The binder covered a mixed surface on its target, an SCP domain-containing protein. A tyrosine-rich strand and loop lay at one end, a strand with accessible backbone ran through the middle, and helices bearing acidic side chains completed the site.

Target sequence: MGQALNEGKWVLEYYRYYSKYTQVTDTKEEALAYGCNREDNGEISMSCLYNPKGEVDMDDRELSNYYCREW

Starting sequence of the 75-residue minibinder: SLRRGRENRYNYVALKSLRLAMKAQNRGASNAFINKIKNHGAEGKRLLKSPEFTEKQIKEIVAALLELVREYKAQ

In silico complex, binder last:
């Protein structure tokens, strides 16, 4: 996970069965919509959201609260 | 690789069951349905910690979780 390598992009990390995956988006809102839609369908479990600098913006607890309270 | 895959499946099941239970609770679902989710999640987590689980058992755990998701969305 490179700091400058996100280059203005958001990165959502998630689990699907055996593996961890990432989804890269232009905005935080896009990352959350992607993750929450797939979470809601039972396809994935979101694990972490990274900001464009590669720093953790939302951990699994914060993602749970957002998904369960706001989505 | 097997250890990482087992850990990923455990995390997937654990987070899914927790989040579905929380969302169902926030939506005012019955205690019976919320407990059904929690019990299924606990059983899935127990099986995934077992050294003897099979691929078929994992598919069944995931299929049952998806059935609970469908049941939740049908409310």
């Amino acid at each position: 996970m490179g700091q400058a390598l996100n280059e203005g992009k958001w990165v959502l990390e998630y689990y699907r069965y055996y593996s961890k995956y990432t989804q890269v988006t232009d905005t935080k809102e896009e990352a959350l919509a992607y993750g929450c839609n797939r979470e809601d369908n039972g396809e994935i479990s979101m694990s972490c959201l990274y900001n464009p600098k590669g720093e953790v913006d939302m951990d699994d607890r914060e993602l749970s609260n957002y998904y369960c309270r706001e989505w | 690789s097997l250890r990482r895959g087992r850990e990923n499946r455990y995390n997937y099941v654990a987070l899914k069951s927790l989040r579905l239970a929380m969302k169902a609770q926030n939506r005012g679902a019955s205690n019976a349905f919320i407990n059904k989710i929690k019990n299924h999640g606990a059983e899935g987590k127990r099986l995934l910690k077992s050294p003897e689980f099979t691929e078929k058992q994992i598919k069944e755990i995931v299929a049952a979780l998806l059935e609970l998701v469908r049941e939740y969305k049908a409310q």

The binder's first helix spanned the site, with Asn8, Arg9 and Tyr12 among the target's tyrosines, Lys16 and Arg19 beside target Glu39, and Lys23 against target Tyr67. Its third helix lay alongside. All structures and outcomes described here were computed rather than measured. Each mutant was compared with its parent, the best design up to that point.

## Mutant 1: Arg19Thr and Lys23Val

Introducing Arg19Thr and Lys23Val into the binder greatly decreased its predicted affinity. In the parent, Arg19 formed a salt bridge with target Glu39 and hydrogen-bonded to target Ser64 and the backbone of Met46 and Asp60. Binder Lys23 reached the backbone of target Tyr67 and Trp71. The short, branched replacements probably could not span these distances, although no reliable complex was obtained.

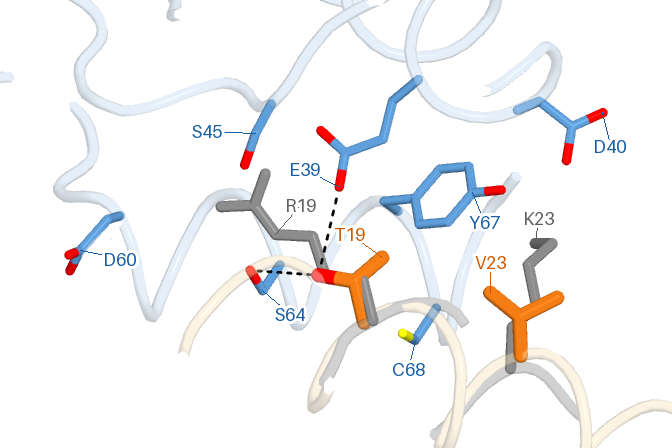
Arg19Thr and Lys23Val, with old side chains in gray, new ones in orange, and target residues including Glu39, Ser64 and Tyr67 in blue. The close-ups each come from a single predicted structure, whose polar contacts are dashed; only those that persist from model to model count as bonds in the text.

## Mutant 2: Lys16Leu and Lys73Asn

Lys16Leu and Lys73Asn sent predicted binding far below that of the parent. The lysines had formed salt bridges with target Glu39 and Asp40, respectively, and Lys16 also bonded to the target's backbone at Glu39 and Ile44. The mutant could not be placed with confidence, perhaps because it had lost positive charge opposite an acidic patch.

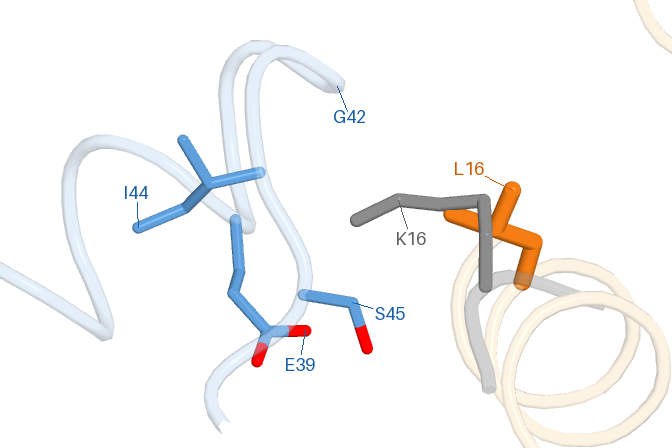
Lys16Leu beside target Glu39, Gly42, Ile44 and Ser45.

## Mutant 3: Arg19Lys

With Arg19Lys, the binder was predicted to hold the target less tightly. Lysine kept the salt bridge to target Glu39 and found a hydrogen bond to Ser45, but lost those to Met46, Asp60 and Ser64. Charge alone seemed insufficient: an amine cannot donate hydrogen bonds across as wide a span as arginine's flat guanidinium group.

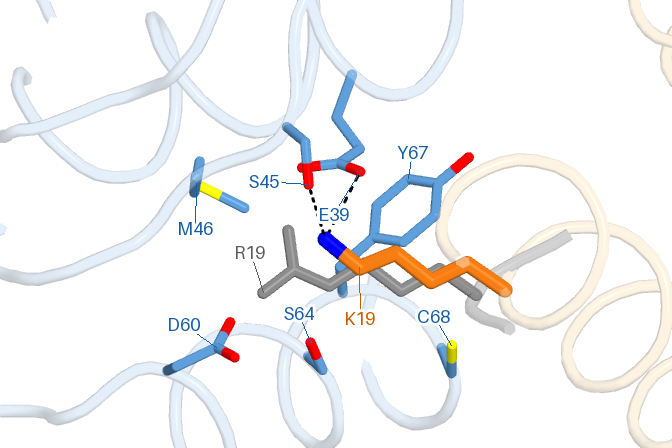
Arg19Lys among target Glu39, Ser45, Met46, Asp60 and Ser64.

## Mutant 4: Lys23Leu and Asn26Asp

Once altered by Lys23Leu and Asn26Asp, the binder was expected to bind much less strongly. Lys23 had bonded to the backbone of target Tyr67 and Trp71, and binder Asn26 to that of target Cys68. Neither new side chain could donate such a bond, and aspartate brought negative charge toward an acidic partner. No dependable structure emerged to clarify either effect.

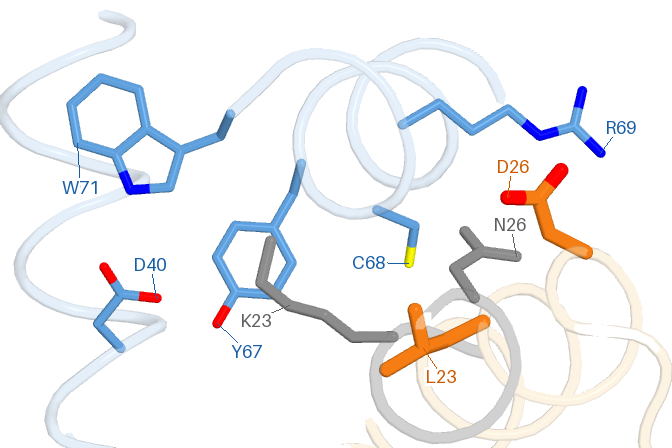
Lys23Leu and Asn26Asp near target Tyr67, Cys68, Arg69 and Trp71.

## Mutant 5: Arg9Thr

When the binder acquired Arg9Thr, the modelled complex became far more stable. Arginine had rested against target Tyr17 and Tyr18. Threonine gave up that packing, kept the main-chain hydrogen bond with Tyr17, and added a side-chain bond to the same residue's backbone. A short hydroxyl-bearing residue may have suited this close approach better than a long, flexible one. This mutant became the parent.

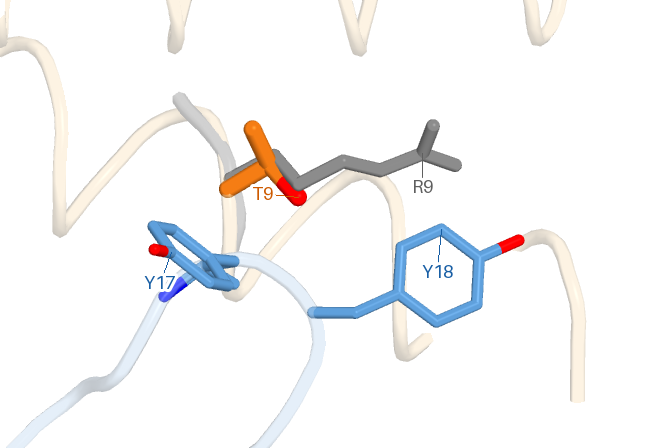
Arg9Thr beside target Tyr17 and Tyr18.

## Mutant 6: Thr9Phe and Lys23Trp

With Thr9Phe and Lys23Trp, predicted engagement with the target faded sharply. Phenylalanine lay against target Tyr18 but forfeited the hydrogen bonds to Tyr17. Tryptophan preserved contact with target Tyr67 and Cys68 but lost the bond to the Trp71 backbone, as did binder Arg27. Aromatic bulk apparently did not repay the polar losses.

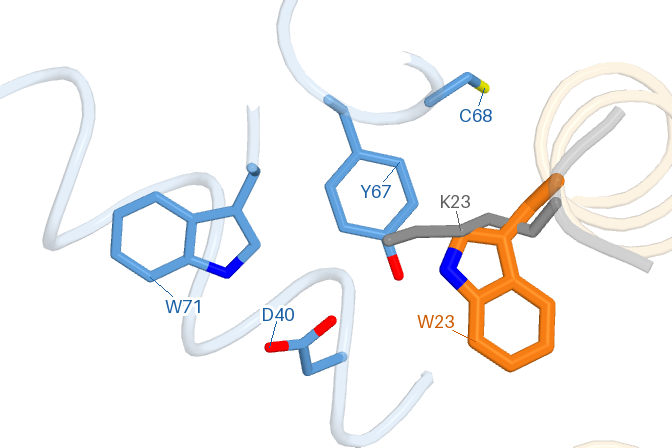
Lys23Trp near target Asp40, Tyr67, Cys68 and Trp71.

## Mutant 7: Tyr12Lys and Arg19Asn

Introducing Tyr12Lys and Arg19Asn greatly lowered the computed affinity. Binder Tyr12 had nestled against target Tyr15, Tyr17 and Ile44 while bonding to the Gly42 backbone. Lysine offered no ring for that niche, and asparagine lacked arginine's reach and charge. Either could have contributed, and the mutant's position on the target remained uncertain.

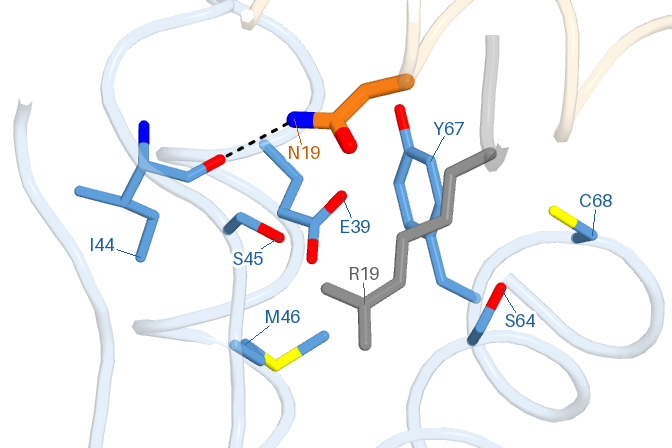
Arg19Asn near target Glu39, Met46, Ser64 and Tyr67.

## Mutant 8: Gly5Met and Ala29Leu

Gly5Met and Ala29Leu moved predicted binding above that of the parent. Methionine packed against target Tyr18, which glycine had only grazed, while binder position 29, in a loop, made no lasting contact before or after. Binder Leu15, Arg19 and Lys59 gained contacts with target Ser47, Cys68 and Tyr18, respectively, although binder Thr9 lost its bonds to target Tyr17. Better burial of Tyr18 was a plausible cause, but the mutations were not tested separately. Both passed into the new parent.

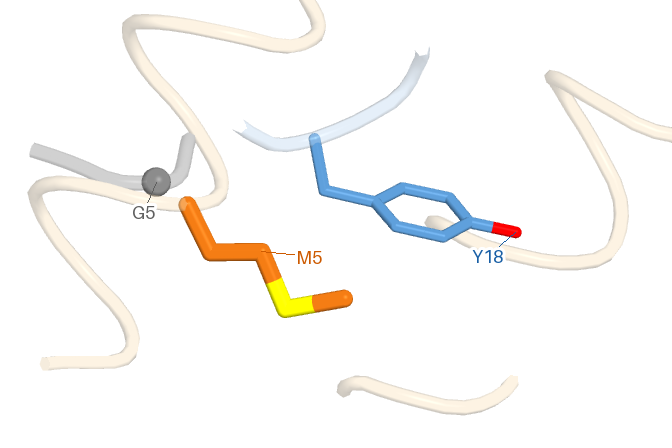
Gly5Met beside target Tyr18.

## Mutant 9: Arg4Ser and Ile58Val

With Arg4Ser and Ile58Val, the modelled binder appeared to bind about as tightly as before. Position 4 merely brushed target Tyr18 with either side chain, and valine maintained isoleucine's packing against that residue. The trimmed atoms seemed dispensable, and the parent was retained.

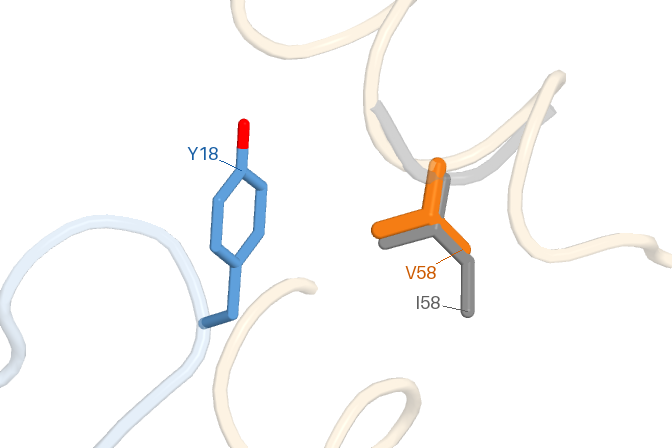
Ile58Val beside target Tyr18.

## Mutant 10: Met5Trp and Arg19Ser

A binder bearing Met5Trp and Arg19Ser was expected to bind far more weakly. Tryptophan still leaned on target Tyr18, whereas serine touched only target Tyr67 and made none of arginine's polar interactions. That loss was the likelier explanation, though a cost from the bulky tryptophan could not be excluded.

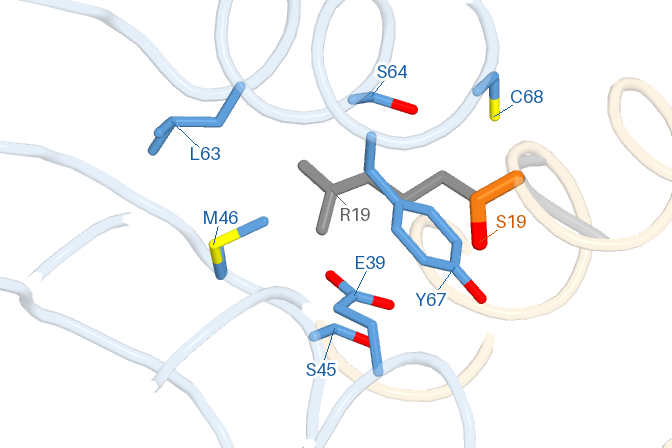
Arg19Ser near target Glu39, Met46, Ser64 and Tyr67.

## Mutant 11: Asn8Ser and Tyr12Gly

After the binder took on Asn8Ser and Tyr12Gly, the predicted complex was much less stable. Serine stayed against target Tyr15, Tyr18 and Ser19 but missed asparagine's bond to the Tyr18 backbone. Glycine retained only a main-chain bond to target Ser45, giving up the ring's packing and the bond to target Gly42. Its flexibility may also have loosened the helix.

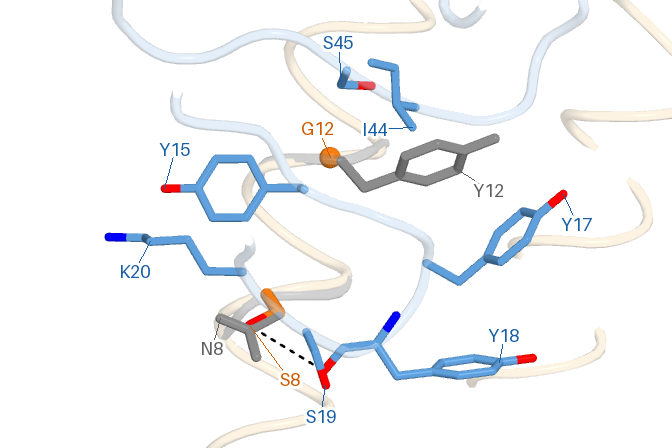
Asn8Ser and Tyr12Gly near target Tyr15, Tyr17, Tyr18, Ser19 and Ile44.

## Mutant 12: Arg19Asp and Lys23Ile

The mutant carrying Arg19Asp and Lys23Ile was predicted to engage the target far less well. Aspartate put a negative charge where arginine had met target Glu39 and Asp60, and isoleucine could not replace lysine's bond to target Trp71. Repulsion was plausible, but no trustworthy arrangement of the complex was found.

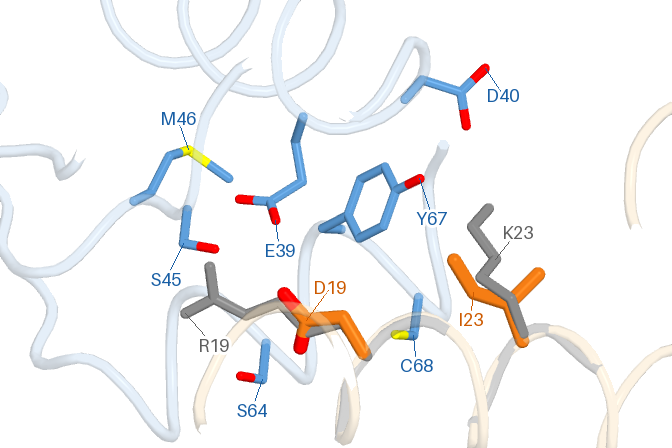
Arg19Asp and Lys23Ile, superimposed on the parent's pose, near target Glu39, Asp40, Ser64 and Tyr67.

## Mutant 13: Lys23Met

Introducing Lys23Met left predicted affinity essentially unchanged. Methionine lay along target Tyr67 and Cys68 as lysine had, without bonding to the Trp71 backbone. A long, flexible chain thus seemed sufficient here, which cautioned against blaming the earlier paired losses on this lysine's charge. The parent was kept.

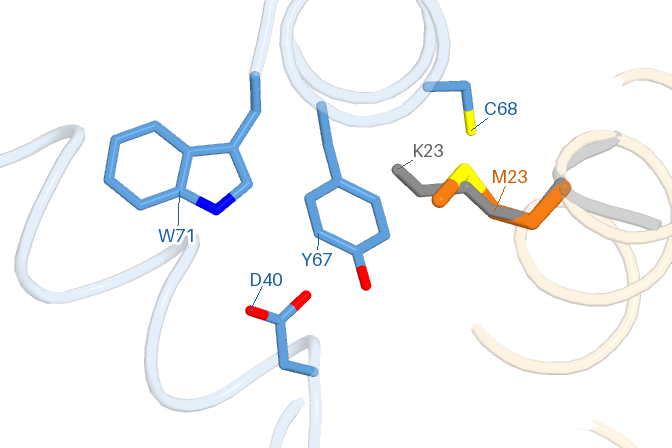
Lys23Met near target Asp40, Tyr67, Cys68 and Trp71.

## Mutant 14: Arg19His

Arg19His brought computed binding steeply down from the parent's level. Histidine hydrogen-bonded to target Glu39 and Ser64 and still touched Tyr67 and Cys68, but the salt bridge and the bonds to the backbone of target Met46 and Asp60 disappeared. Being shorter and mostly neutral, it probably lacked both arginine's reach and the charge that lysine had preserved.

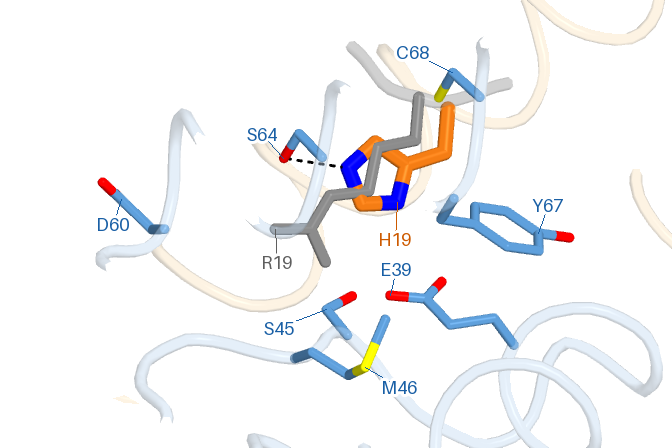
Arg19His among target Glu39, Met46, Asp60, Ser64 and Tyr67.

## Mutant 15: Val62Leu and Leu66Ile

With Val62Leu and Leu66Ile in its third helix, the binder was predicted to bind less tightly. Position 62 still met target Tyr17 and Tyr18, while position 66 kept Tyr17 but lost Gly42. Binder Leu15 and Lys59 parted from target Ser47 and Tyr18, respectively, although binder Thr9 regained its bonds to target Tyr17. Side-chain shape seemed to matter even among similar hydrophobic residues.

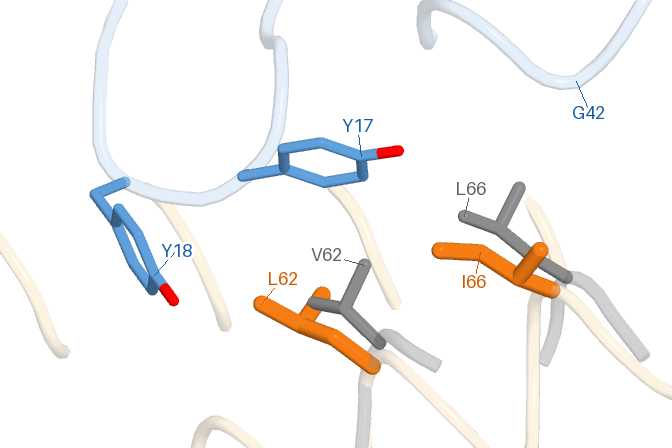
Val62Leu and Leu66Ile beside target Tyr17, Tyr18 and Gly42.

## Mutant 16: Met5Ile

Altered by Met5Ile, the binder was expected to bind about as strongly as the parent, which was retained. Isoleucine only skimmed target Tyr18, where methionine had packed. Close contact from position 5 therefore seemed unnecessary, leaving the gain in mutant 8 incompletely explained.

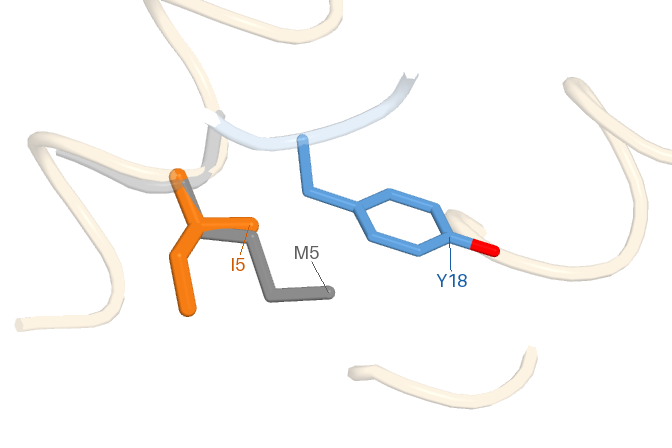
Met5Ile beside target Tyr18.

## Mutant 17: Leu15His

When the binder acquired Leu15His, the modelled complex became less stable. Leucine, midway along the first helix, had touched target Tyr15, Ser45, Ser47 and Asp60, and histidine kept all but Ser47. A flat, polar ring may have fitted less snugly and been costlier to remove from water.

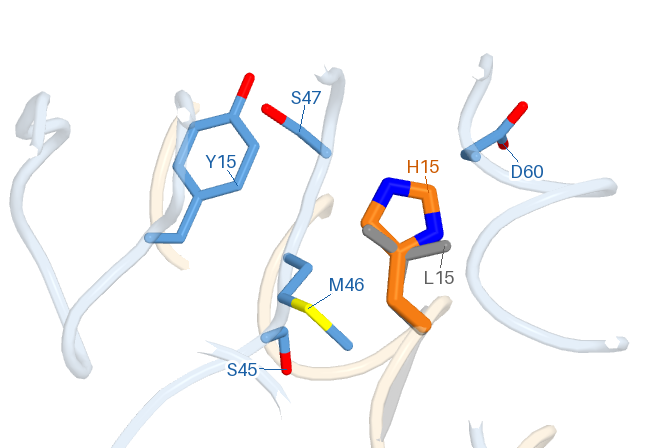
Leu15His among target Tyr15, Ser45, Ser47 and Asp60.

## The preferred design and its interface

The best design of the series carried Gly5Met, Arg9Thr and Ala29Leu, and was predicted to bind far better than the starting binder.

Final sequence: SLRRMRENTYNYVALKSLRLAMKAQNRGLSNAFINKIKNHGAEGKRLLKSPEFTEKQIKEIVAALLELVREYKAQ

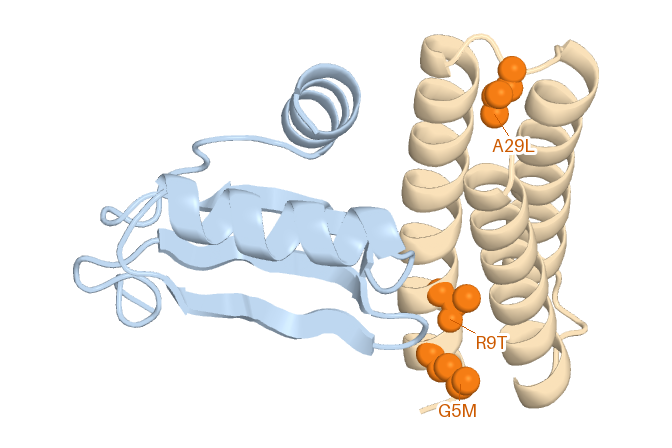
The whole final complex, with the target in pale blue, the binder in pale orange, and side chains that differ from the start as orange spheres.

The predictions most clearly favored arginine at binder position 19, where it paired with target Glu39 while reaching Ser64 and nearby backbone. Even lysine fell short. They also favored threonine over arginine at position 9 and leucine over histidine at 15. Paired mutations gave less direct support for an amide at position 8, tyrosine at 12, lysines at 16 and 73 opposite the target's acids, and closely fitting valine and leucine at 62 and 66.

The margins were more tolerant, accepting methionine or isoleucine at binder position 5, isoleucine or valine at 58, and lysine or methionine at 23. The changes to avoid, by these predictions, were those that put short, neutral or acidic side chains opposite target Glu39, stripped the aromatic ring from binder position 12, or disturbed the hydrophobic fit around the target's tyrosines.